Interviewer: The starting design is an antibody Fv against a helix-turn-helix transcriptional regulator from Frankiaceae.

Target: MTGVTGRLLSLGDVAALLVETSPTGTISRQTADAITRRKGFPDPVTRTAAGRLWDEEQVRAWIAEHRRPPEAPPDTGPLR

Starting design: VH: QVQLQQSGPELVRPGASVKMSCKASGYFFTFYPMHWVKQRPGQALEWIGMIRVRKGKTTLNQKFRGKATLNVDKSSNTAYMQLSSLTSEDSAVYYCARHIFYFDYWGQGTTLTVSS VL: DIQMTQSPASLSASVGETVTITCRASENVGDNLTWYQQKQGKSPQLLVYNAKDLFEGVPSRFSGSGSGTQFSLKINSLQPEDFGGYFCQHDKELPYTFGGGTKLEVK

The predicted pose of the binder on its target:
């Protein structure tokens, strides 16, 4: 694995990475959006007209540290 | 831009097996599960199942267990579905489709005709 | 499995009319309801997600409403390009299921 990031991720891309650790393989848009707004989630590296973009390595590092599935819709509970 | 290019139409005999393909481009293929959907005229679309591309983990609709087998080839960005023990009930258009929040990109469909 | 019941199965209308298509879920799906348009011989195209949110590029004459178990797709002032198939789908949990579809035909 390289220590060098090169890819920028949309919310959909972030959700796709999050769903890989999900028991069901699914995630709601509300849950993904809520996760990206949590304190400690990486800041977007840029914003475009199409939305926020994140650095892949930073997102993957955050996922590895906070590895737990979504439990509920974004407004009802945090990830463990 | 995202594209899902499916293999061409198939005409097969009852009892045979068929394998169809879905080649992806324009997005991070290994990030997204690939889904398969069956469409017959006069019936609702049916979700067949999905494969989580990175690790090859499949989840099938119980209706299609023993009927459908899902695979991927990560080196060619291609998903595959095999249908076995074909009957006339398997005649349909089959779609591959990408889903994370909704089915946002669909292949053009593969028409399967099972003819006695 | 959550069953989706869509009505009507077919509908005839003229350009300029307003039509409404409905879907009912057998269980509460919250806002996890998506509408697709499908022209004959073509793959589906996303219209509305989360019950009410228009997908990028979809004309504002389309609108979705509802939550829980009852949902509607409304098309104001029909245009010639709006004729074709429409179906709903829930994505609350696996397996995903689809409404039976509505064929919207020009009168």
């Amino acid at each position: 694995m390289t220590g060098v990031t090169g890819r920028l991720l949309s919310l959909g891309d972030v959700a796709a990475l999050l769903v890989e650790t999900s028991p069901t393989g699914t995630i709601s848009r509300q849950t993904a959006d809520a996760i990206t707004r949590r304190k400690g989630f990486p800041d977007p590296v840029t914003r475009t007209a199409a939305g926020r973009l994140w650095d892949e390595e930073q997102v993957r590092a955050w996922i590895a540290e906070h590895r737990r599935p979504p439990e509920a819709p974004p407004d009802t509970g945090p990830l463990r | 831009q995202v594209q899902l290019q499916q293999s061409g139409p198939e005409l097969v005999r009852p009892g045979a097996s068929v394998k169809m393909s879905c080649k992806a481009s324009g997005y991070f293929f290994t990030f997204y599960p690939m889904h398969w959907v069956k469409q017959r005229p006069g019936q609702a679309l049916e979700w067949i199942g999905m494969i989580r591309v990175r690790k090859g983990k499949t989840t099938l609709n119980q209706k299609f267990r023993g009927k459908a087998t899902l695979n991927v080839d990560k080196s060619s960005n291609t998903a595959y579905m095999q249908l076995s023990s074909l009957t006339s009930e398997d005649s349909a258009v089959y779609y591959c489709a990408r889903h994370i929040f909704y089915f946002d990109y669909w292949g053009q469909g593969t028409t399967l005709t099972v003819s006695s | 499995d959550i069953q989706m019941t869509q009505s009507p199965a077919s509908l005839s209308a003229s350009v300029g009319e307003t039509v409404t298509i409905t879907c009912r879920a057998s269980e509460n799906v919250g806002d996890n309801l998506t509408w697709y348009q499908q022209k004959q011989g073509k793959s589906p195209q996303l219209l509305v997600y989360n019950a009410k949110d228009l997908f990028e590029g979809v004309p504002s004459r389309f609108s979705g409403s509802g939550s829980g178990t009852q949902f509607s797709l409304k098309i104001n002032s029909l245009q010639p390009e709006d004729f074709g198939g429409y179906f709903c789908q829930h994505d609350k949990e696996l397996p995903y299921t689809f409404g039976g579809g509505t064929k919207l035909e020009v009168k």

How does it sit?

Designer: Every structure and binding effect here is computed, not measured. Numbering runs sequentially along each chain.

In CDR-H1, heavy-chain F28 and F31 cover target R7, L9 and D13, while heavy-chain Y32 hydrogen-bonds to target G12 and D13. CDR-H2 meets the target loop around S22 and G25. In CDR-H3, heavy-chain I100 and F101 lie between the target helix carrying A15 and the stretch around S28. Light-chain L94 rests against target T26.

Interviewer: With heavy-chain K55S and light-chain D31R, does binding go down?

Designer: No, it is predicted to stay level, and the starting design remains the baseline. Both positions are peripheral. The lysine has no lasting contact and the serine only grazes target E20. The aspartate brushes target Q30, while the arginine finds no partner.

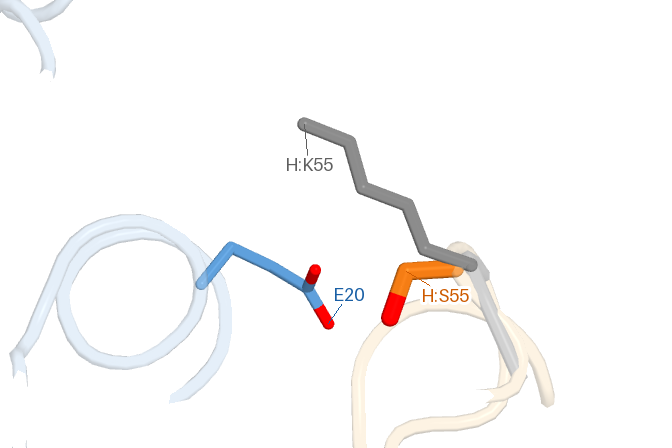
Heavy-chain K55S near target E20, with the old side chain gray, the new one orange and the target blue. The close-ups each come from a single predicted structure, whose polar contacts are dashed; some don't hold up in repeat predictions, and the text doesn't count them.

Interviewer: Could heavy-chain M50S and F101I boost binding?

Designer: No, predicted binding falls sharply. In the baseline, the methionine touches target G25, and the phenylalanine lies among target L11, G12, A15, S28, R29 and A32. Smaller side chains may leave those surfaces uncovered, but the variant has no reliable pose to confirm it.

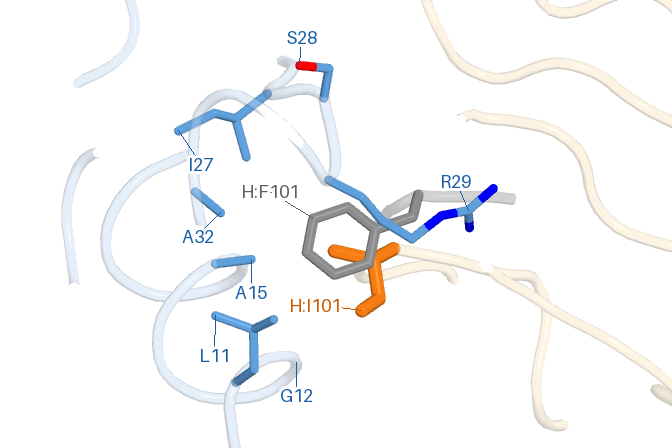
Heavy-chain F101I among target G12, A15, S28 and R29.

Interviewer: If we introduce heavy-chain I100W with light-chain D31S and L94I, should the binder improve?

Designer: No, expect a large decline. Heavy-chain I100 fits against target A15, A16, V19 and I27, where tryptophan may be too bulky. The variant cannot be placed with confidence, so the effects of the light-chain changes near target Q30 and T26 are unknown.

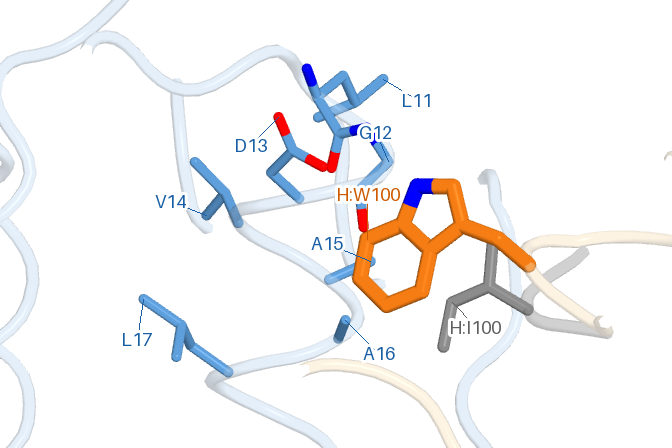
Heavy-chain I100W, overlaid on the baseline pose, near target G12, A15 and A16.

Interviewer: Evaluate heavy-chain Y32E and R52I with light-chain Y96R.

Designer: Predicted affinity drops steeply, and no clear pose emerges. Heavy-chain Y32 hydrogen-bonds to target D13, which glutamate could repel. Isoleucine cannot reproduce the arginine's hydrogen bonds to the backbone of target S22 and P23. Light-chain Y96 has only a glancing contact with target T26 to lose.

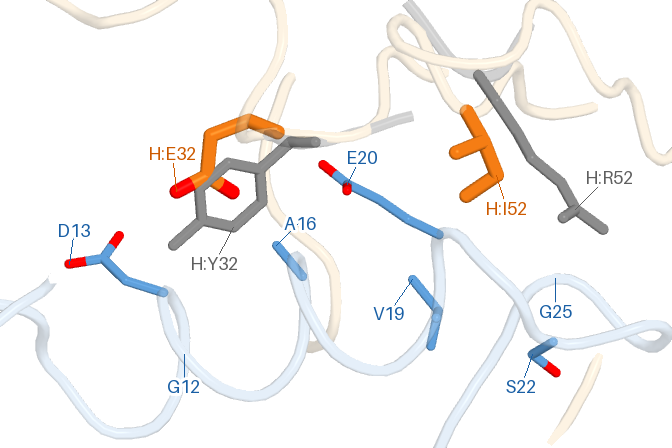
Heavy-chain R52I and Y32E near target G12, D13 and S22.

Interviewer: Does binding fall after heavy-chain F31H and light-chain Y96L?

Designer: Yes, modelled binding goes down. The phenylalanine spans target R7, L9, D13, A16 and L17. Histidine keeps only L17 of these, though it adds a hydrogen bond to target R60. Heavy-chain F28 also loses target L9 and D13, and heavy-chain Y32 loses its bond to the D13 backbone, suggesting that the nonpolar ring helps seat the loop. The light-chain change removes a faint touch on target T26 and may contribute.

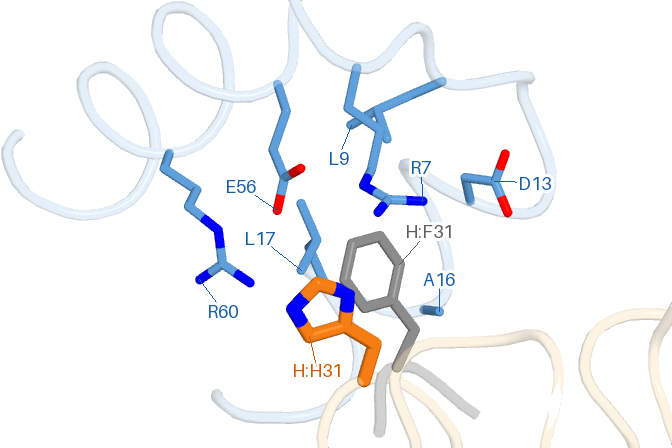
Heavy-chain F31H among target L9, D13, L17 and R60.

Interviewer: Could heavy-chain R54Y, F101N and Y102N strengthen binding?

Designer: No, they are predicted to weaken it. Tyrosine leaves the arginine's contact with target E20 and lies against target R60, removing a pairing of like charges. But N101 keeps only target S28 of the ring's partners, and N102 no longer brushes target R29. The pose shifts, bringing heavy-chain F31 to target E56 and heavy-chain R52 to target E20, apparently without making up the losses.

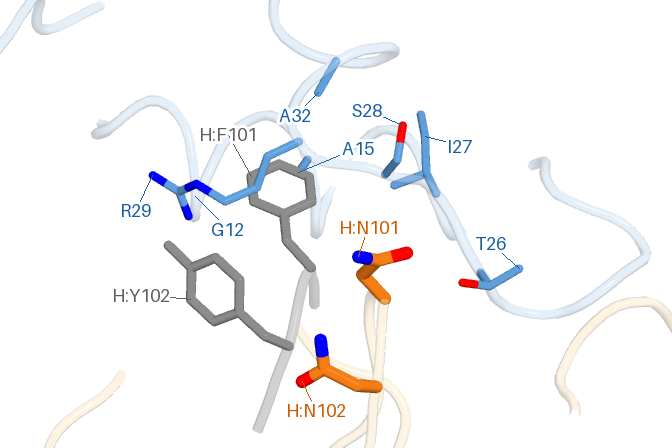
Heavy-chain F101N and Y102N near target A15, S28 and R29.

Interviewer: Should we expect improvement from heavy-chain F28R and F101L?

Designer: No, expect much weaker binding, with no dependable pose. Arginine replaces a ring lying against target R7, L9 and D13, and might be repelled by R7. Leucine stays hydrophobic but lacks the flat face that phenylalanine presents to target G12 and A15.

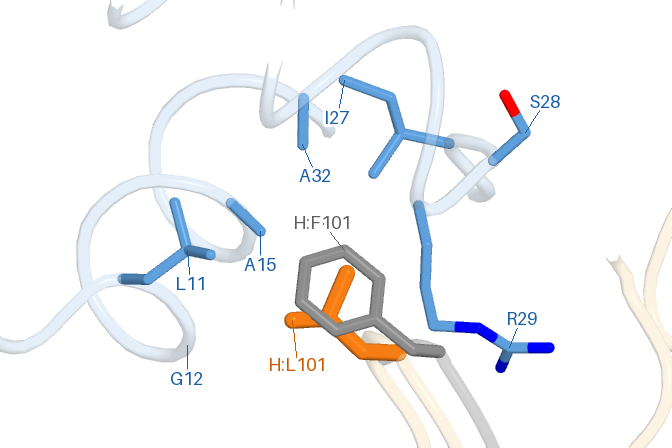
Heavy-chain F101L among target G12, A15, R29 and A32.

Interviewer: What do heavy-chain Y32K and F101Y with light-chain N50S do to affinity?

Designer: Computed affinity decreases greatly. Flexible lysine replaces the ring over target G12 and A16, and the added hydroxyl at heavy-chain 101 may lack room near target L11 and A32. Light-chain N50 only skims target R29 and Q30. With the variant's placement unresolved, the cause stays uncertain.

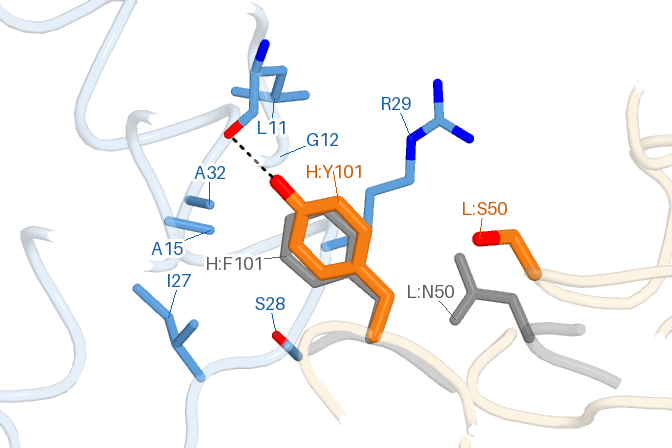
Heavy-chain F101Y and light-chain N50S near target L11, R29 and A32.

Interviewer: Do heavy-chain Y32V and P33K lower binding?

Designer: Yes, the predicted loss is large, and no convincing pose remains. Valine cannot supply the tyrosine's hydrogen bonds to target G12 and D13. Lysine puts a charge where rigid, nonpolar proline meets target V19, probably a poor match.

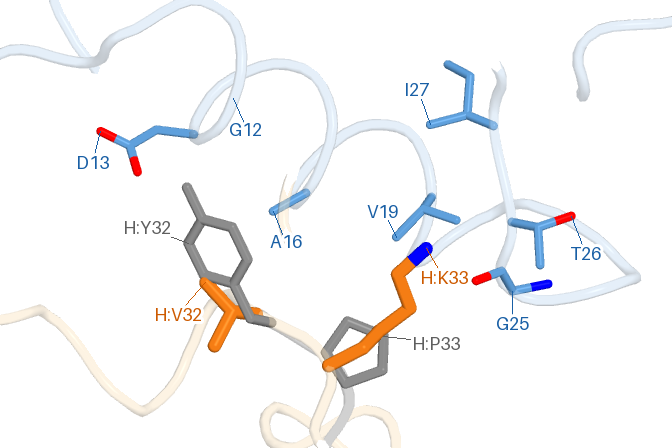
Heavy-chain Y32V and P33K, overlaid on the baseline pose, near target G12, D13 and V19.

Interviewer: Might heavy-chain R52P and I100L with light-chain Y49K help?

Designer: No, modelled binding is far weaker and the pose is uncertain. Proline cannot donate the arginine's hydrogen bonds to the target loop. Leucine branches differently from isoleucine and may fit target A15 and A16 less well. Lysine could also repel target R29, which light-chain Y49 grazes.

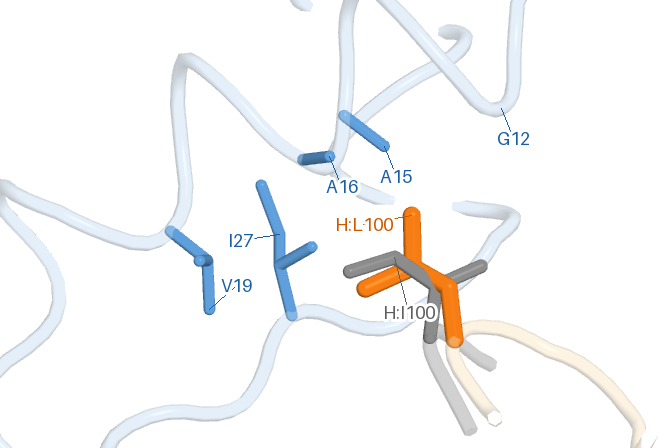
Heavy-chain I100L among target A15, A16, V19 and I27.

Interviewer: If we introduce heavy-chain Y32N and R52G with light-chain D31Q, is a gain expected?

Designer: No, expect a steep decline. Asparagine is polar but probably too short to reach target G12 and D13 as tyrosine does, and glycine has no side chain to offer target S22 and P23. The light-chain change lies at the rim, near target Q30. The new contacts cannot be read reliably.

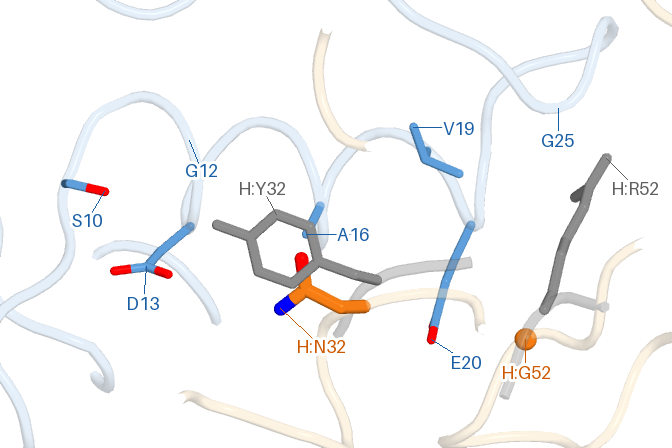
Heavy-chain Y32N and R52G near target G12, D13 and E20.

Interviewer: Assess heavy-chain Y32F and I100W.

Designer: Predicted affinity falls a long way, without a trustworthy pose. Phenylalanine keeps the ring but lacks the hydroxyl for bonding to target D13, while tryptophan may again crowd target A15 and A16. Since both change together, the hydroxyl's own worth is unknown.

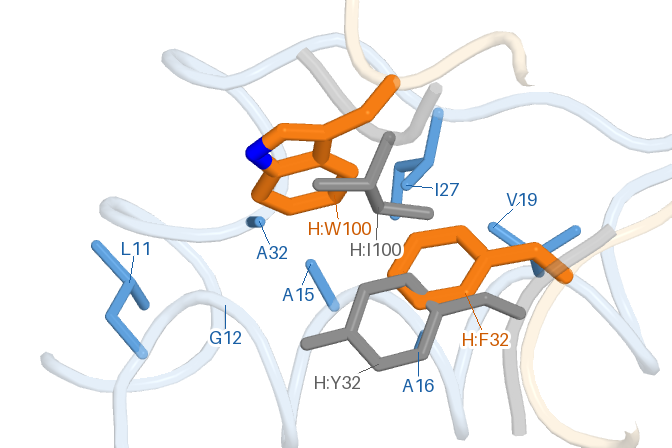
Heavy-chain I100W and Y32F near target G12, A15 and A16.

Interviewer: Does binding drop with heavy-chain P33V and light-chain L94V?

Designer: No, it is predicted to hold about level, so the baseline stays. The pose moves: heavy-chain 33 trades target V19 for L79, and light-chain 94 trades target T26 for a slight touch on T76. Heavy-chain M50 and I100 lose target G25 and V19 respectively, while heavy-chain Y102 gains a hydrogen bond to target R29. Gains and losses may cancel.

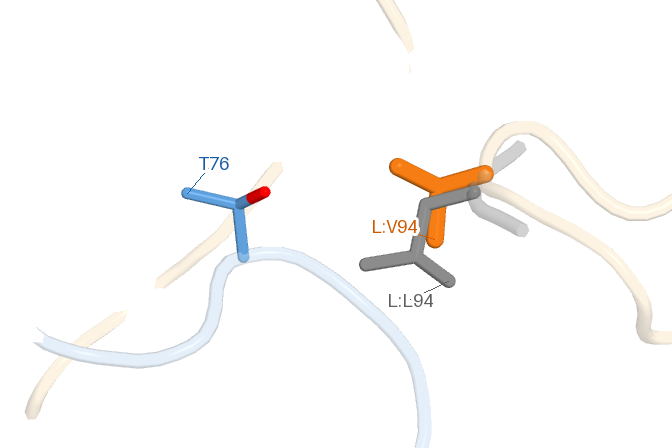
Light-chain L94V near target T76, with the old binder overlaid on the new pose.

Interviewer: Could heavy-chain P33W and I100L with light-chain Y96L tighten binding?

Designer: No, computed binding is much poorer. The proline and isoleucine both touch target V19, so a bulky tryptophan beside a reshaped neighbor may spoil that fit. Light-chain 96 also gives up its ring near target T26. No firm pose shows which matters most.

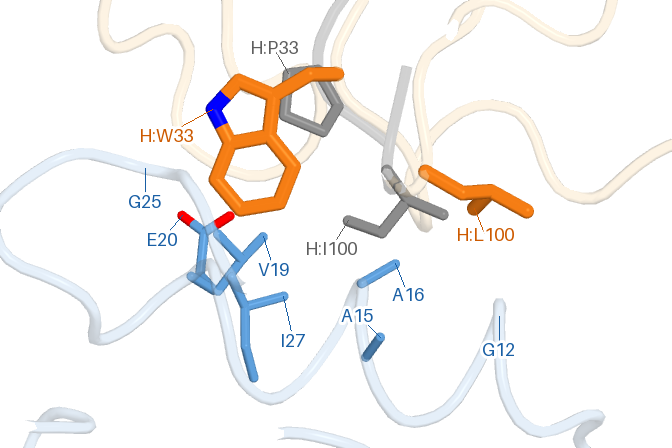
Heavy-chain I100L and P33W, overlaid on the baseline pose, near target A16, V19 and I27.

Interviewer: Should heavy-chain F28Y and F101I with light-chain N50D improve the binder?

Designer: No, expect a major loss and no settled pose. Isoleucine again may fail to cover the ring's site around target G12 and A15. The variant also adds a hydroxyl near target L9 and a charge near target R29 and Q30, so the blame cannot be divided.

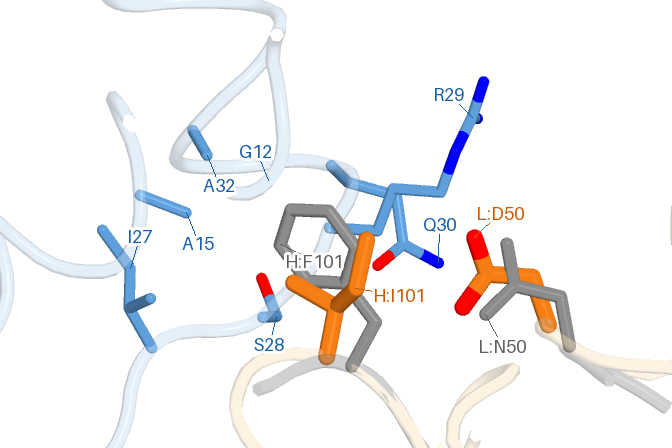
Heavy-chain F101I and light-chain N50D near target A15, R29 and Q30.

Interviewer: How do heavy-chain F31G and F101V affect affinity?

Designer: It is predicted to decrease sharply. Both rings disappear, one from the patch around target L9 and L17, the other from between target A15 and R29. Glycine and valine probably bury too little surface, though the variant's arrangement is unclear.

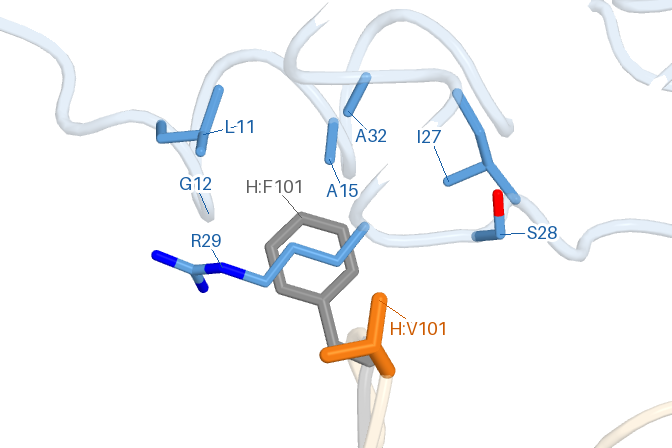
Heavy-chain F101V, overlaid on the baseline pose, among target G12, A15 and R29.

Interviewer: After light-chain V29I and L94A, does binding go down?

Designer: No, predicted binding goes up instead, and both changes enter the baseline. Light-chain 29 has no stable target contact either way, and alanine gives up the leucine's contact with target T26. The pose adjusts: heavy-chain F101 gains target I27, while heavy-chain M50 and I100 lose target G25 and V19 respectively. A smaller side chain may let the binder settle better, but the contacts alone do not explain the gain.

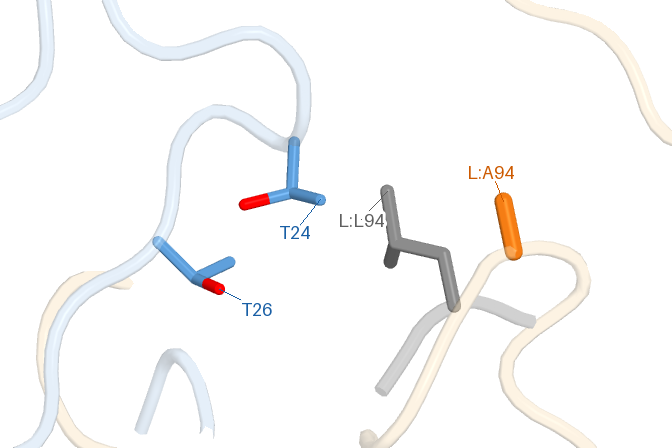
Light-chain L94A near target T24 and T26.

Interviewer: On that baseline, could heavy-chain Y102G with light-chain D53T and Y96F boost binding?

Designer: Yes, binding is predicted to improve, and these changes are kept. Light-chain Y96 only skims target T24 and T26, whereas phenylalanine sits against T26, perhaps suiting its methyl group. Glycine gives up a faint contact with target R29, and threonine loses the aspartate's hydrogen bond to target Q30.

Meanwhile, light-chain Y49 gains a hydrogen bond to target R29, and light-chain N50 meets target S28 and bonds to the R29 backbone, although heavy-chain F101 loses target L11 and A32. Removing the heavy-chain tyrosine may let the light chain approach, but no single change can take the credit.

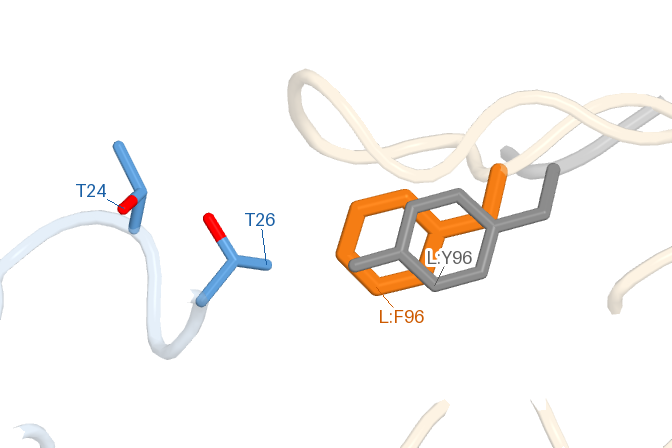
Light-chain Y96F near target T24 and T26.

Interviewer: Which design is best overall?

Designer: The one carrying heavy-chain Y102G and light-chain V29I, D53T, L94A and Y96F. Its predicted binding is far better than the starting design's, with moderate confidence in the interface.

Final design: VH: QVQLQQSGPELVRPGASVKMSCKASGYFFTFYPMHWVKQRPGQALEWIGMIRVRKGKTTLNQKFRGKATLNVDKSSNTAYMQLSSLTSEDSAVYYCARHIFGFDYWGQGTTLTVSS VL: DIQMTQSPASLSASVGETVTITCRASENIGDNLTWYQQKQGKSPQLLVYNAKTLFEGVPSRFSGSGSGTQFSLKINSLQPEDFGGYFCQHDKEAPFTFGGGTKLEVK

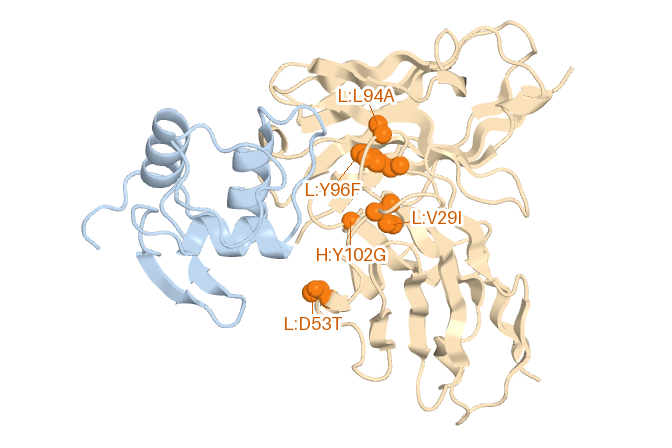
The final complex, with the target pale blue, the binder pale orange and side chains that differ from the start as orange spheres.

Interviewer: What does this target want from a binder?

Designer: The predictions favor an aromatic and nonpolar heavy-chain core: F28 and F31 over target L9 and D13, Y32 hydrogen-bonding to target G12 and D13, I100 against target A15 and A16, and F101 between target G12 and R29. Arginines suit its edge. In the final design, heavy-chain R52 bonds to the backbone of target V19, and heavy-chain R54 forms a salt bridge with target E20.

Around that core, they favor hydrogen-bonding light-chain Y49 and N50 beside target R29, phenylalanine at light-chain 96 against target T26, and small residues at light-chain 94 and heavy-chain 102.

They argue against shrinking, enlarging or charging the core. Every variant altering heavy-chain 28, 31, 32, 100 or 101 fares worse, even with similar side chains, though always alongside other changes. The predicted gains come from keeping those residues and adjusting their surroundings.